The starting design is a 117-residue nanobody modelled against a STAS-like domain-containing protein from Paenibacillus. Its structures and all effects on binding described here come from prediction, not from laboratory measurement.

Target sequence: MEIKIQNIVGDNCITREDGQKVYELIFPLLQRKDVVTLDFNNIGVFTSPFLNSAIGPLFKDFSREELREQLLFVNINSVGKSLMKIVIENSSRYYSDEKFRKVHDDILSENEDDGEEN

Starting nanobody: DVQLVESGGGVVQPGGSLRLSCVASGYTSSIYRVGWYRQAPGKEREKVAHILDSGSTYYADSAKGRFTISRDESKNTVYLQMNSLRPEDTAAYYCRALTEWGFDEYWGQGTLVTVSS

Computed backbone of the complex, before any changes:
């Protein structure tokens, strides 16, 4: 499935709102196990708010490995690549830690303090 | 940079077999995904198959059960074994390499496959 980003947001990837449009479009495709290719041809400007809202929340519901196999970013300029790498790394870490905290909190077990010599 | 060179195309009768090769050179350690695409005259280019650095494979419905993609890392080569070939498989076949997340994309020049009696 190829999606031309210019057709959704115009010439620039700037606003959080436009990023959310992209997120909402691709989420159901990823749920169906489709390979989704985002084509950034003719996009001149990228921002962190756009990329964080478009891509970041995907890591809540999909593992890094699932996204790595299903999601491609093609024809993206050098600034966009750099920002996307940061968004992927930060979102992957954040939601991996969140999943761990949620599982831990649900069990509600008290153990010895980590600082005790044992 | 990565360079891709395809080979193994030719003319074959229906029901025949061909093995395509895609040899990669240059900065090949960055390659995450290698795929085969084809374009018949007057038609849009379509995916045939791909293989990931993990060894996981994908096949289009038109290729399932007839084509096999494989990799020899020691030769930086990806193969497409095509069996039970049909006239509708006639196309130019292209190798495509992508780095992780598709950030960089490389194409070969293509190799022609003709299936006719």
């Amino acid at each position: 499935m190829e999606i031309k980003i210019q057709n959704i947001v115009g010439d620039n990837c700037i606003t959080r709102e436009d990023g959310q449009k992209v997120y909402e479009l691709i989420f159901p495709l990823l749920q169906r196990k489709d390979v989704v290719t985002l084509d950034f041809n003719n996009i001149g400007v990228f921002t962190s708010p756009f990329l964080n809202s478009a891509i970041g929340p995907l890591f809540k519901d999909f593992s890094r490995e699932e996204l790595r196999e299903q999601l491609l970013f093609v024809n993206i300029n050098s600034v966009g690549k750099s920002l996307m790498k940061i968004v992927i790394e930060n979102s992957s870490r954040y939601y991996s830690d969140e999943k761990f905290r949620k599982v831990h909190d649900d069990i509600l077990s008290e153990n010895e303090d980590d600082g005790e010599e044992n | 940079d990565v360079q891709l060179v395809e080979s193994g195309g030719g003319v074959v009768q229906p029901g025949g077999s061909l093995r395509l090769s895609c040899v990669a050179s240059g900065y090949t350690s960055s390659i995450y995904r290698v795929g085969w695409y084809r374009q018949a005259p007057g038609k849009e280019r379509e995916k045939v198959a791909h293989i990931l650095d993990s060894g996981s494979t994908y096949y289009a419905d038109s290729a399932k059960g007839r084509f096999t993609i494989s990799r020899d890392e020691s030769k930086n080569t990806v193969y497409l074994q095509m069996n039970s070939l049909r006239p509708e498989d006639t196309a130019a076949y292209y190798c495509r390499a992508l780095t992780e997340w598709g950030f960089d994309e490389y194409w070969g020049q293509g190799t022609l496959v003709t299936v006719s009696s």

Residues are numbered sequentially along each chain, not by an antibody scheme. The binder's CDR3 makes most of the contacts. Its Trp101 lies against target Leu67, Arg68, Phe73 and Ile88 and forms a backbone hydrogen bond with Phe73. Binder Phe103 nestles among target Phe73, Ile76, Lys81, Met84 and Lys85. Around these rings, binder Asp53 and Glu100 form salt bridges with target Arg68, and binder Asp104 with target Lys81. From CDR1, Arg33 hydrogen-bonds to the backbone of target Glu69 and rests on target Leu72.

## Trial 1: Position 102

Changing binder Gly102 to Ser gives a design that scores below the start. The glycine only grazes target Leu72, Phe73 and Val74, whereas serine presses on Leu72. Binder Glu100 gains a salt bridge to target Arg64, but binder Arg33 loses its hold on target Glu69 and Leu72. Even a small side chain here may crowd out a more useful neighbor.

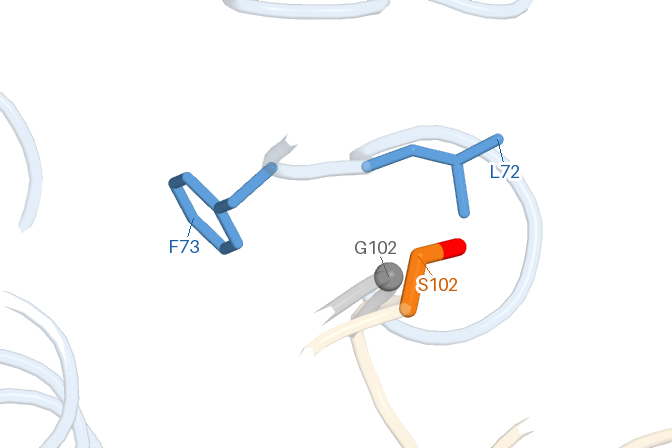
Binder Gly102 to Ser beside target Leu72 and Phe73, with the old side chain gray, the new one orange and target residues blue. Each close-up shows one of several predicted models, with close polar atoms joined by dashes; the description keeps to bonds found in a majority of the models.

## Trial 2: Position 58

With Tyr58 to Asp in CDR2, the binder scores about level with the start. Neither residue keeps a steady contact with the target, which may be why trading a ring for a charge matters so little.

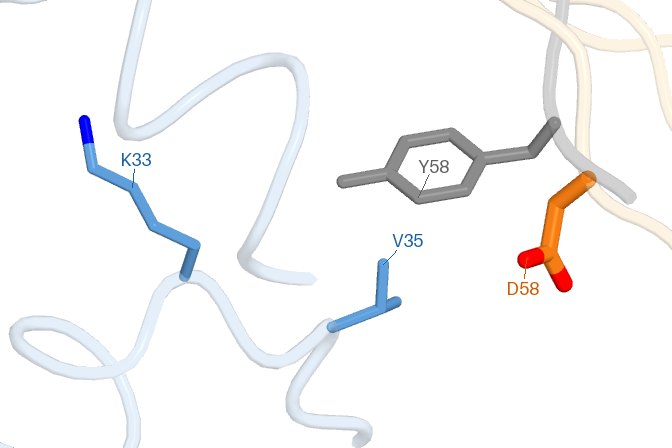
Binder Tyr58 to Asp, shown with target Lys33 and Val35.

## Trial 3: Positions 32, 56 and 100

Together, the binder mutations Tyr32 to Phe, Ser56 to Arg and Glu100 to Asp leave the standing essentially unchanged. Phenylalanine lies on target Arg68 as tyrosine does, and aspartate preserves the salt bridge to it. Arg56 forms a new salt bridge with target Glu69, which serine hardly reaches, yet the set brings no net gain and is not kept.

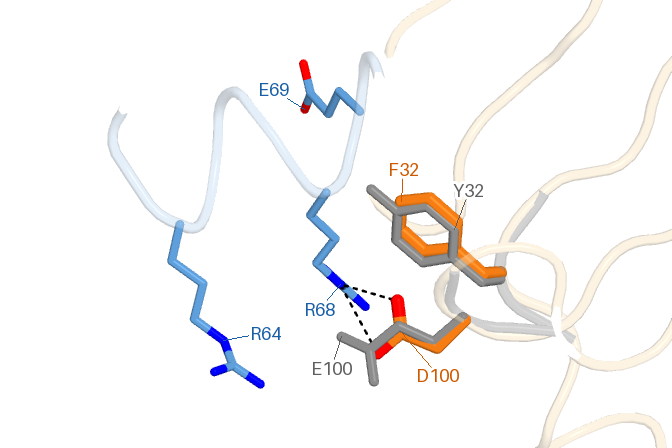
Binder Tyr32 to Phe and Glu100 to Asp, with target Arg64, Arg68 and Glu69.

## Trial 4: Positions 33, 100 and 104

A binder carrying Arg33 to Gly, Glu100 to Tyr and Asp104 to Glu scores far below the start. The model cannot place it reliably on the target. Glycine lacks the side chain that reaches target Glu69 and Leu72, and tyrosine lacks the charge that pairs with target Arg68. Either loss could matter, as could the longer acid facing target Lys81.

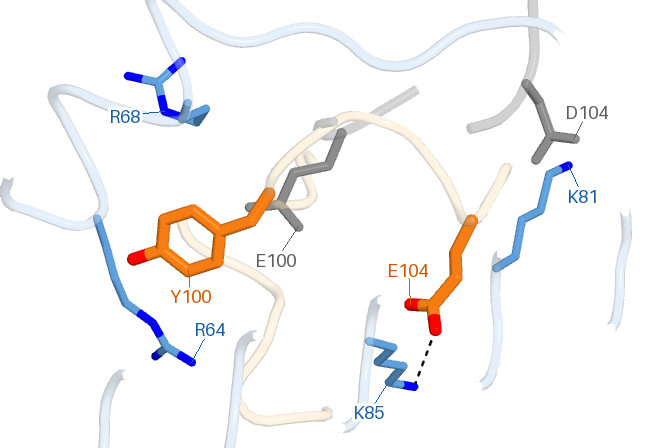
Binder Glu100 to Tyr and Asp104 to Glu, with target Arg64, Arg68, Lys81 and Lys85.

## Trial 5: Position 105

Binder Glu105 to Asp makes no appreciable difference. Glutamate just brushes target Asn75, and the shorter aspartate has no lasting contact, so this position seems peripheral. The start remains the current lead.

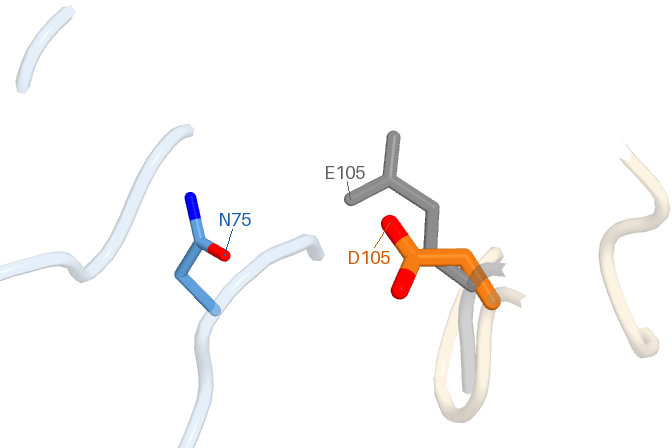
Binder Glu105 to Asp near target Asn75.

## Trial 6: Positions 56, 100 and 105

Combining Ser56 to Arg, Glu100 to Asp and Glu105 to Asp yields a binder that scores above the start and becomes the current lead. Arg56 lies along target Glu69 and pairs with its charge, Asp100 retains the salt bridge to target Arg68, and Asp105 sits clear. The new ion pair is a plausible contributor, but it also forms in trial 3 without benefit, so the contacts do not fully explain the gain.

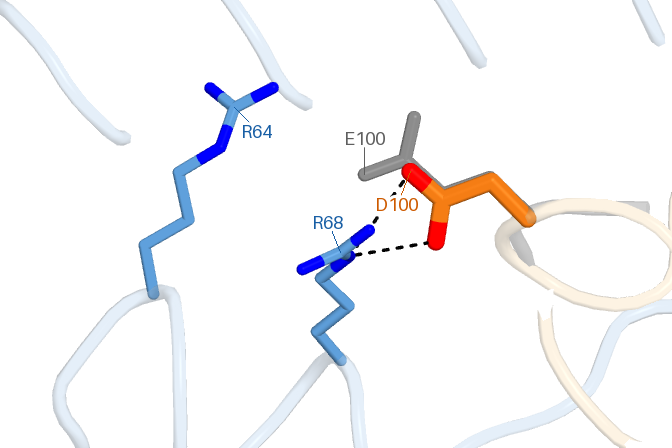
Binder Glu100 to Asp, with target Arg64 and Arg68.

## Trial 7: Position 96

On its own, binder Arg96 to Met scores far below the current lead. The arginine scarcely meets target Val74, and methionine makes no steady contact. Elsewhere, binder Tyr32 gains a hydrogen bond to the backbone of target Arg68, while binder Arg33 lets go of target Glu69 and Leu72. Arg96 may therefore act indirectly, holding the binding loops in shape.

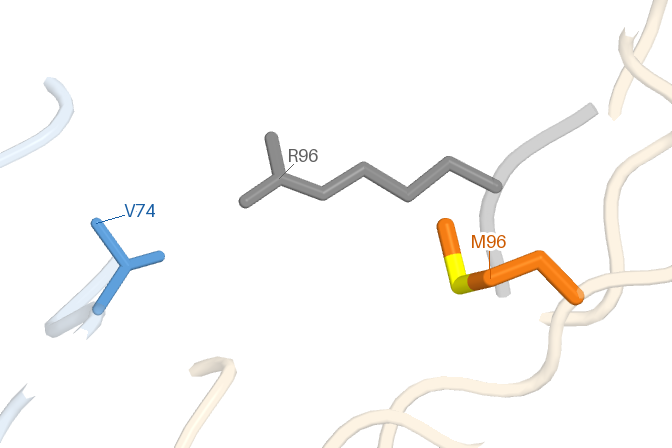
Binder Arg96 to Met near target Val74.

## Trial 8: Positions 32, 100 and 103

Taking the binder's Tyr32 to Phe, Asp100 to Lys and Phe103 to Tyr puts it far below the current lead. Phe32 and Lys100 both touch target Arg68, but the salt bridge from position 100 gives way to a meeting of like charges. Tyr103 keeps the ring's packing partners while losing the backbone hydrogen bond to target Lys81. Charge reversal is a likely cost, though it is not isolated here.

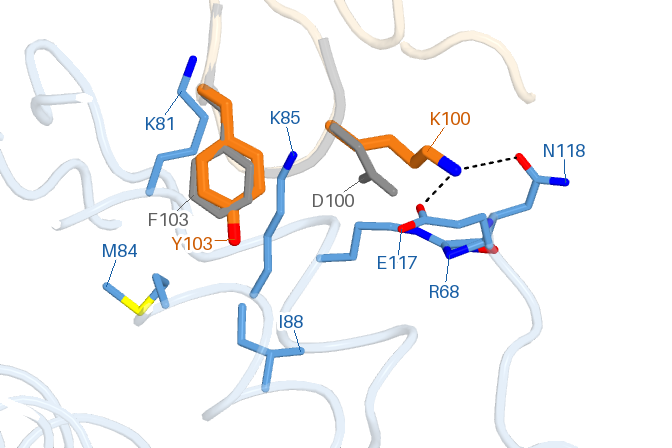
Binder Phe103 to Tyr and Asp100 to Lys, with target Arg68, Lys81, Met84, Lys85 and Ile88.

## Trial 9: Positions 54, 100 and 104

The binder with Ser54 to Asp, Asp100 to Pro and Asp104 to Thr also scores far below the current lead. No dependable binding arrangement emerges. The acids that pair with target Arg68 and Lys81 are both gone, proline may distort CDR3, and Asp54 could repel target Glu69, which the serine skims. Their separate effects are unknown.

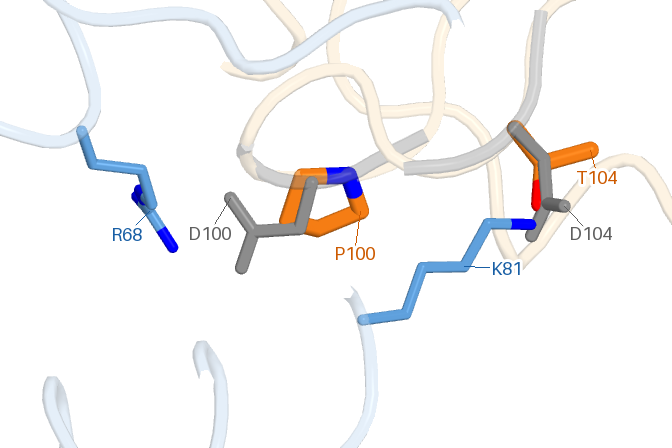
Binder Asp100 to Pro and Asp104 to Thr, with target Arg68 and Lys81.

## Trial 10: Position 52

Shortening binder Leu52 to Val drops the design far below the current lead. Leucine rests against target Glu69, while valine barely reaches it, and binder Arg56 loses its packing there too. Charged side chains have nonpolar stems, and leucine appears long enough to cradle this one and steady the neighboring arginine.

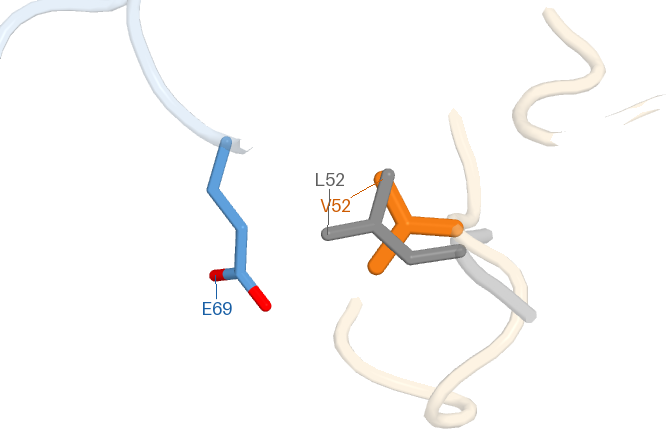
Binder Leu52 to Val beside target Glu69.

## Trial 11: Positions 33, 100 and 103

Arg33 to Lys, Asp100 to Asn and Phe103 to Tyr leave the binder scoring far below the current lead. Its placement is too uncertain to read contacts from. In the current lead, Arg33 hydrogen-bonds to the backbones of both target Arg68 and Glu69, a span that lysine's single amino group may not match. Asparagine also removes a charge facing Arg68, and tyrosine adds a hydroxyl to a closely packed ring.

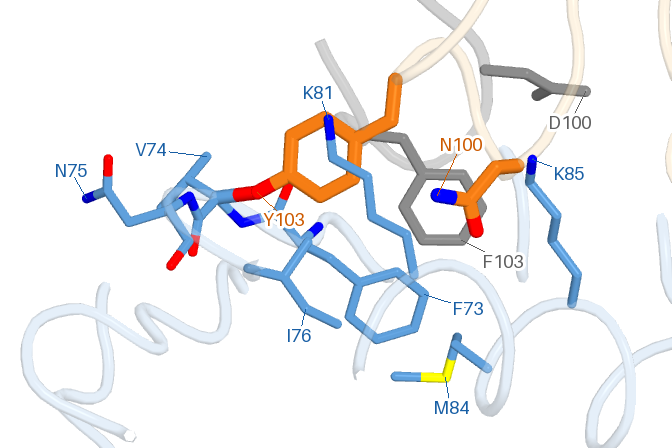
Binder Phe103 to Tyr and Asp100 to Asn, with target Phe73, Ile76, Lys81, Met84 and Lys85.

## Trial 12: Position 58

Binder Tyr58 to Asn scores above the current lead and takes its place. By this stage the tyrosine leans on target Val35, which asparagine only brushes. The reduced contact does not explain the gain. Since aspartate makes no difference on the starting design, the ring at least seems dispensable.

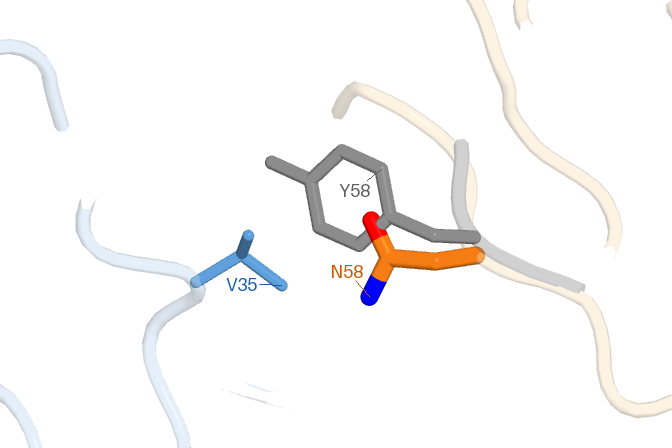
Binder Tyr58 to Asn beside target Val35.

## Trial 13: Positions 28, 32 and 98

With Thr28 to Ile, Tyr32 to Phe and Leu98 to Phe, the binder scores above the current lead, and all three mutations are carried forward. Position 28 stays off the target, and Phe32 keeps the contact with target Arg68. Where Leu98 only lightly meets target Leu72 and Val74, phenylalanine settles onto both, and binder Trp101 adds a contact with target Leu71. Fuller coverage of this hydrophobic strand may be the reason, although no mutation is tested alone.

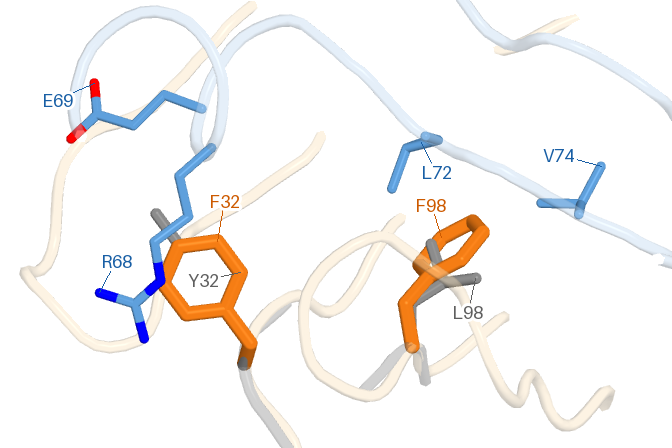
Binder Tyr32 to Phe and Leu98 to Phe, with target Arg68, Glu69, Leu72 and Val74.

## Trial 14: Positions 33, 100 and 102

The combination of binder Arg33 to Lys, Asp100 to Arg and Gly102 to Tyr scores far below the current lead. The model settles on no convincing complex. Lysine may weaken the hydrogen bonding to the target's backbone, Arg100 would confront target Arg68 with a like charge, and tyrosine would need room beside target Leu72 where even serine seems unwelcome.

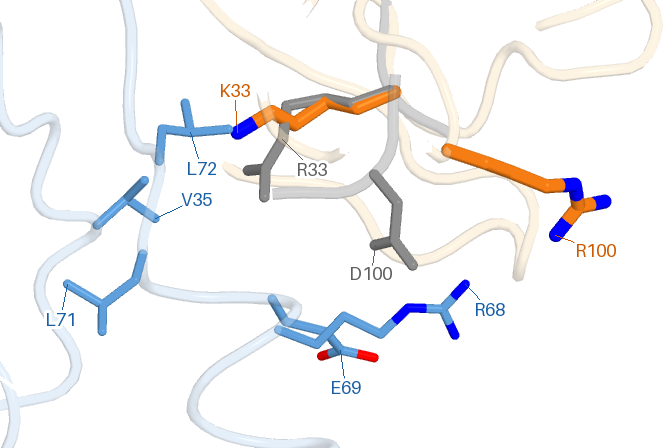
Binder Arg33 to Lys and Asp100 to Arg, laid onto the earlier design's pose, with target Arg68, Glu69, Leu71 and Leu72.

## Trial 15: Positions 54, 100 and 103

Mutating binder Ser54 to Val, Asp100 to Asn and Phe103 to Leu sends the design far below the current lead. Val54, like serine, hardly touches target Glu69. Asn100 leaves target Arg68, which pairs with binder Asp53 instead. Leu103 gains a backbone hydrogen bond with target Phe73 but stops packing against target Lys81. Binder Phe98 loses target Val74, Trp101 trades target Leu71 for Phe59, and Phe32 picks up target Leu72. The new contacts apparently fail to offset the losses.

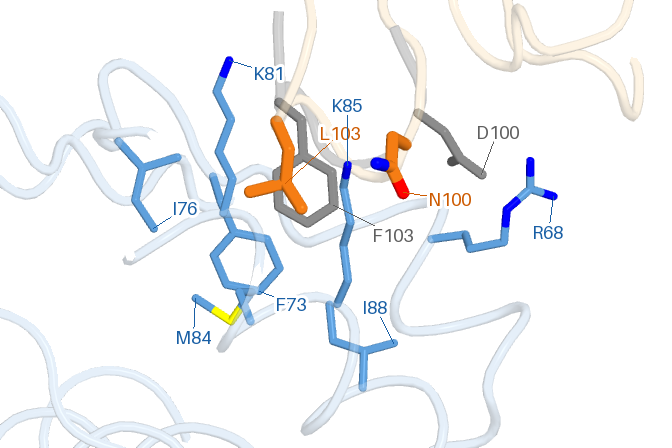
Binder Phe103 to Leu and Asp100 to Asn, with target Arg68, Phe73, Lys81, Met84 and Lys85.

## Trial 16: Positions 33, 56 and 96

Changing binder Arg33 to Asn, Arg56 to Lys and Arg96 to Asn produces a design that scores far below the current lead. Lys56 preserves the salt bridge to target Glu69, but neither asparagine holds a steady target contact. Binder Phe98 slips off target Val74, while binder Asp53 pairs with target Arg68. The lost backbone hydrogen bonds from Arg33 are a likely cost, and trial 7 also implicates position 96.

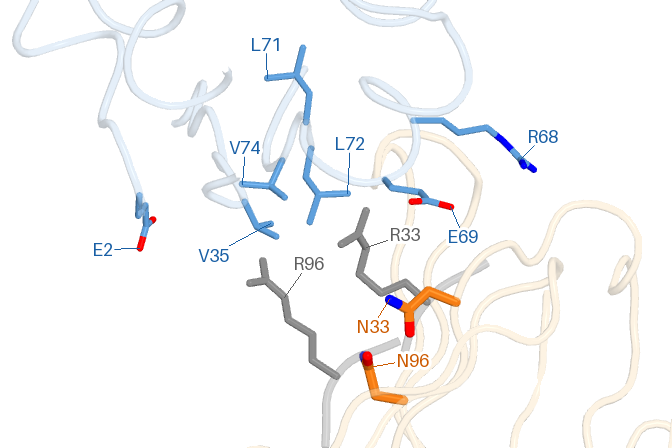
Binder Arg33 to Asn and Arg96 to Asn, with target Arg68, Glu69, Leu72 and Val74.

## The best design and the target's preferences

The best design comes from trial 13 and scores far above the start, with a confidently predicted interface. It carries Thr28 to Ile, Tyr32 to Phe, Ser56 to Arg, Tyr58 to Asn, Leu98 to Phe, Glu100 to Asp and Glu105 to Asp.

Final nanobody: DVQLVESGGGVVQPGGSLRLSCVASGYISSIFRVGWYRQAPGKEREKVAHILDSGRTNYADSAKGRFTISRDESKNTVYLQMNSLRPEDTAAYYCRAFTDWGFDDYWGQGTLVTVSS

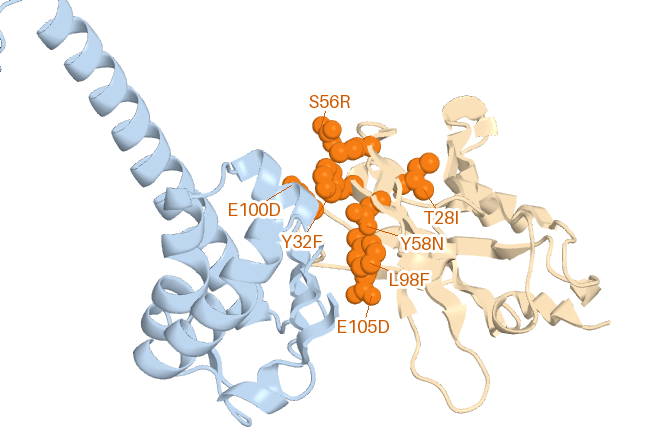
The final complex, with the target pale blue, the binder pale orange and side chains that differ from the start as orange spheres.

The predictions favor an aromatic CDR3: Phe98 over target Leu72 and Val74, Trp101 (never varied) between target Leu67, Phe73 and Ile88, and Phe103 against target Phe73, Lys81, Met84 and Lys85. Around that core they favor complementary charges, with binder acids at 100 and 104 facing target Arg68 and Lys81, and Arg56 facing target Glu69 beside the supporting Leu52. An aromatic ring at binder position 32 covers target Arg68, while binder Arg33 grips the target's backbone.

Single mutations argue against shortening binder Leu52, adding a side chain at Gly102 or replacing Arg96, even though the latter two barely contact the target. Every variant that replaces binder Arg33 or Phe103, or removes the acid at 100, scores far below its parent. Those changes always come in groups, so the predictions favor avoiding them without showing what each costs alone.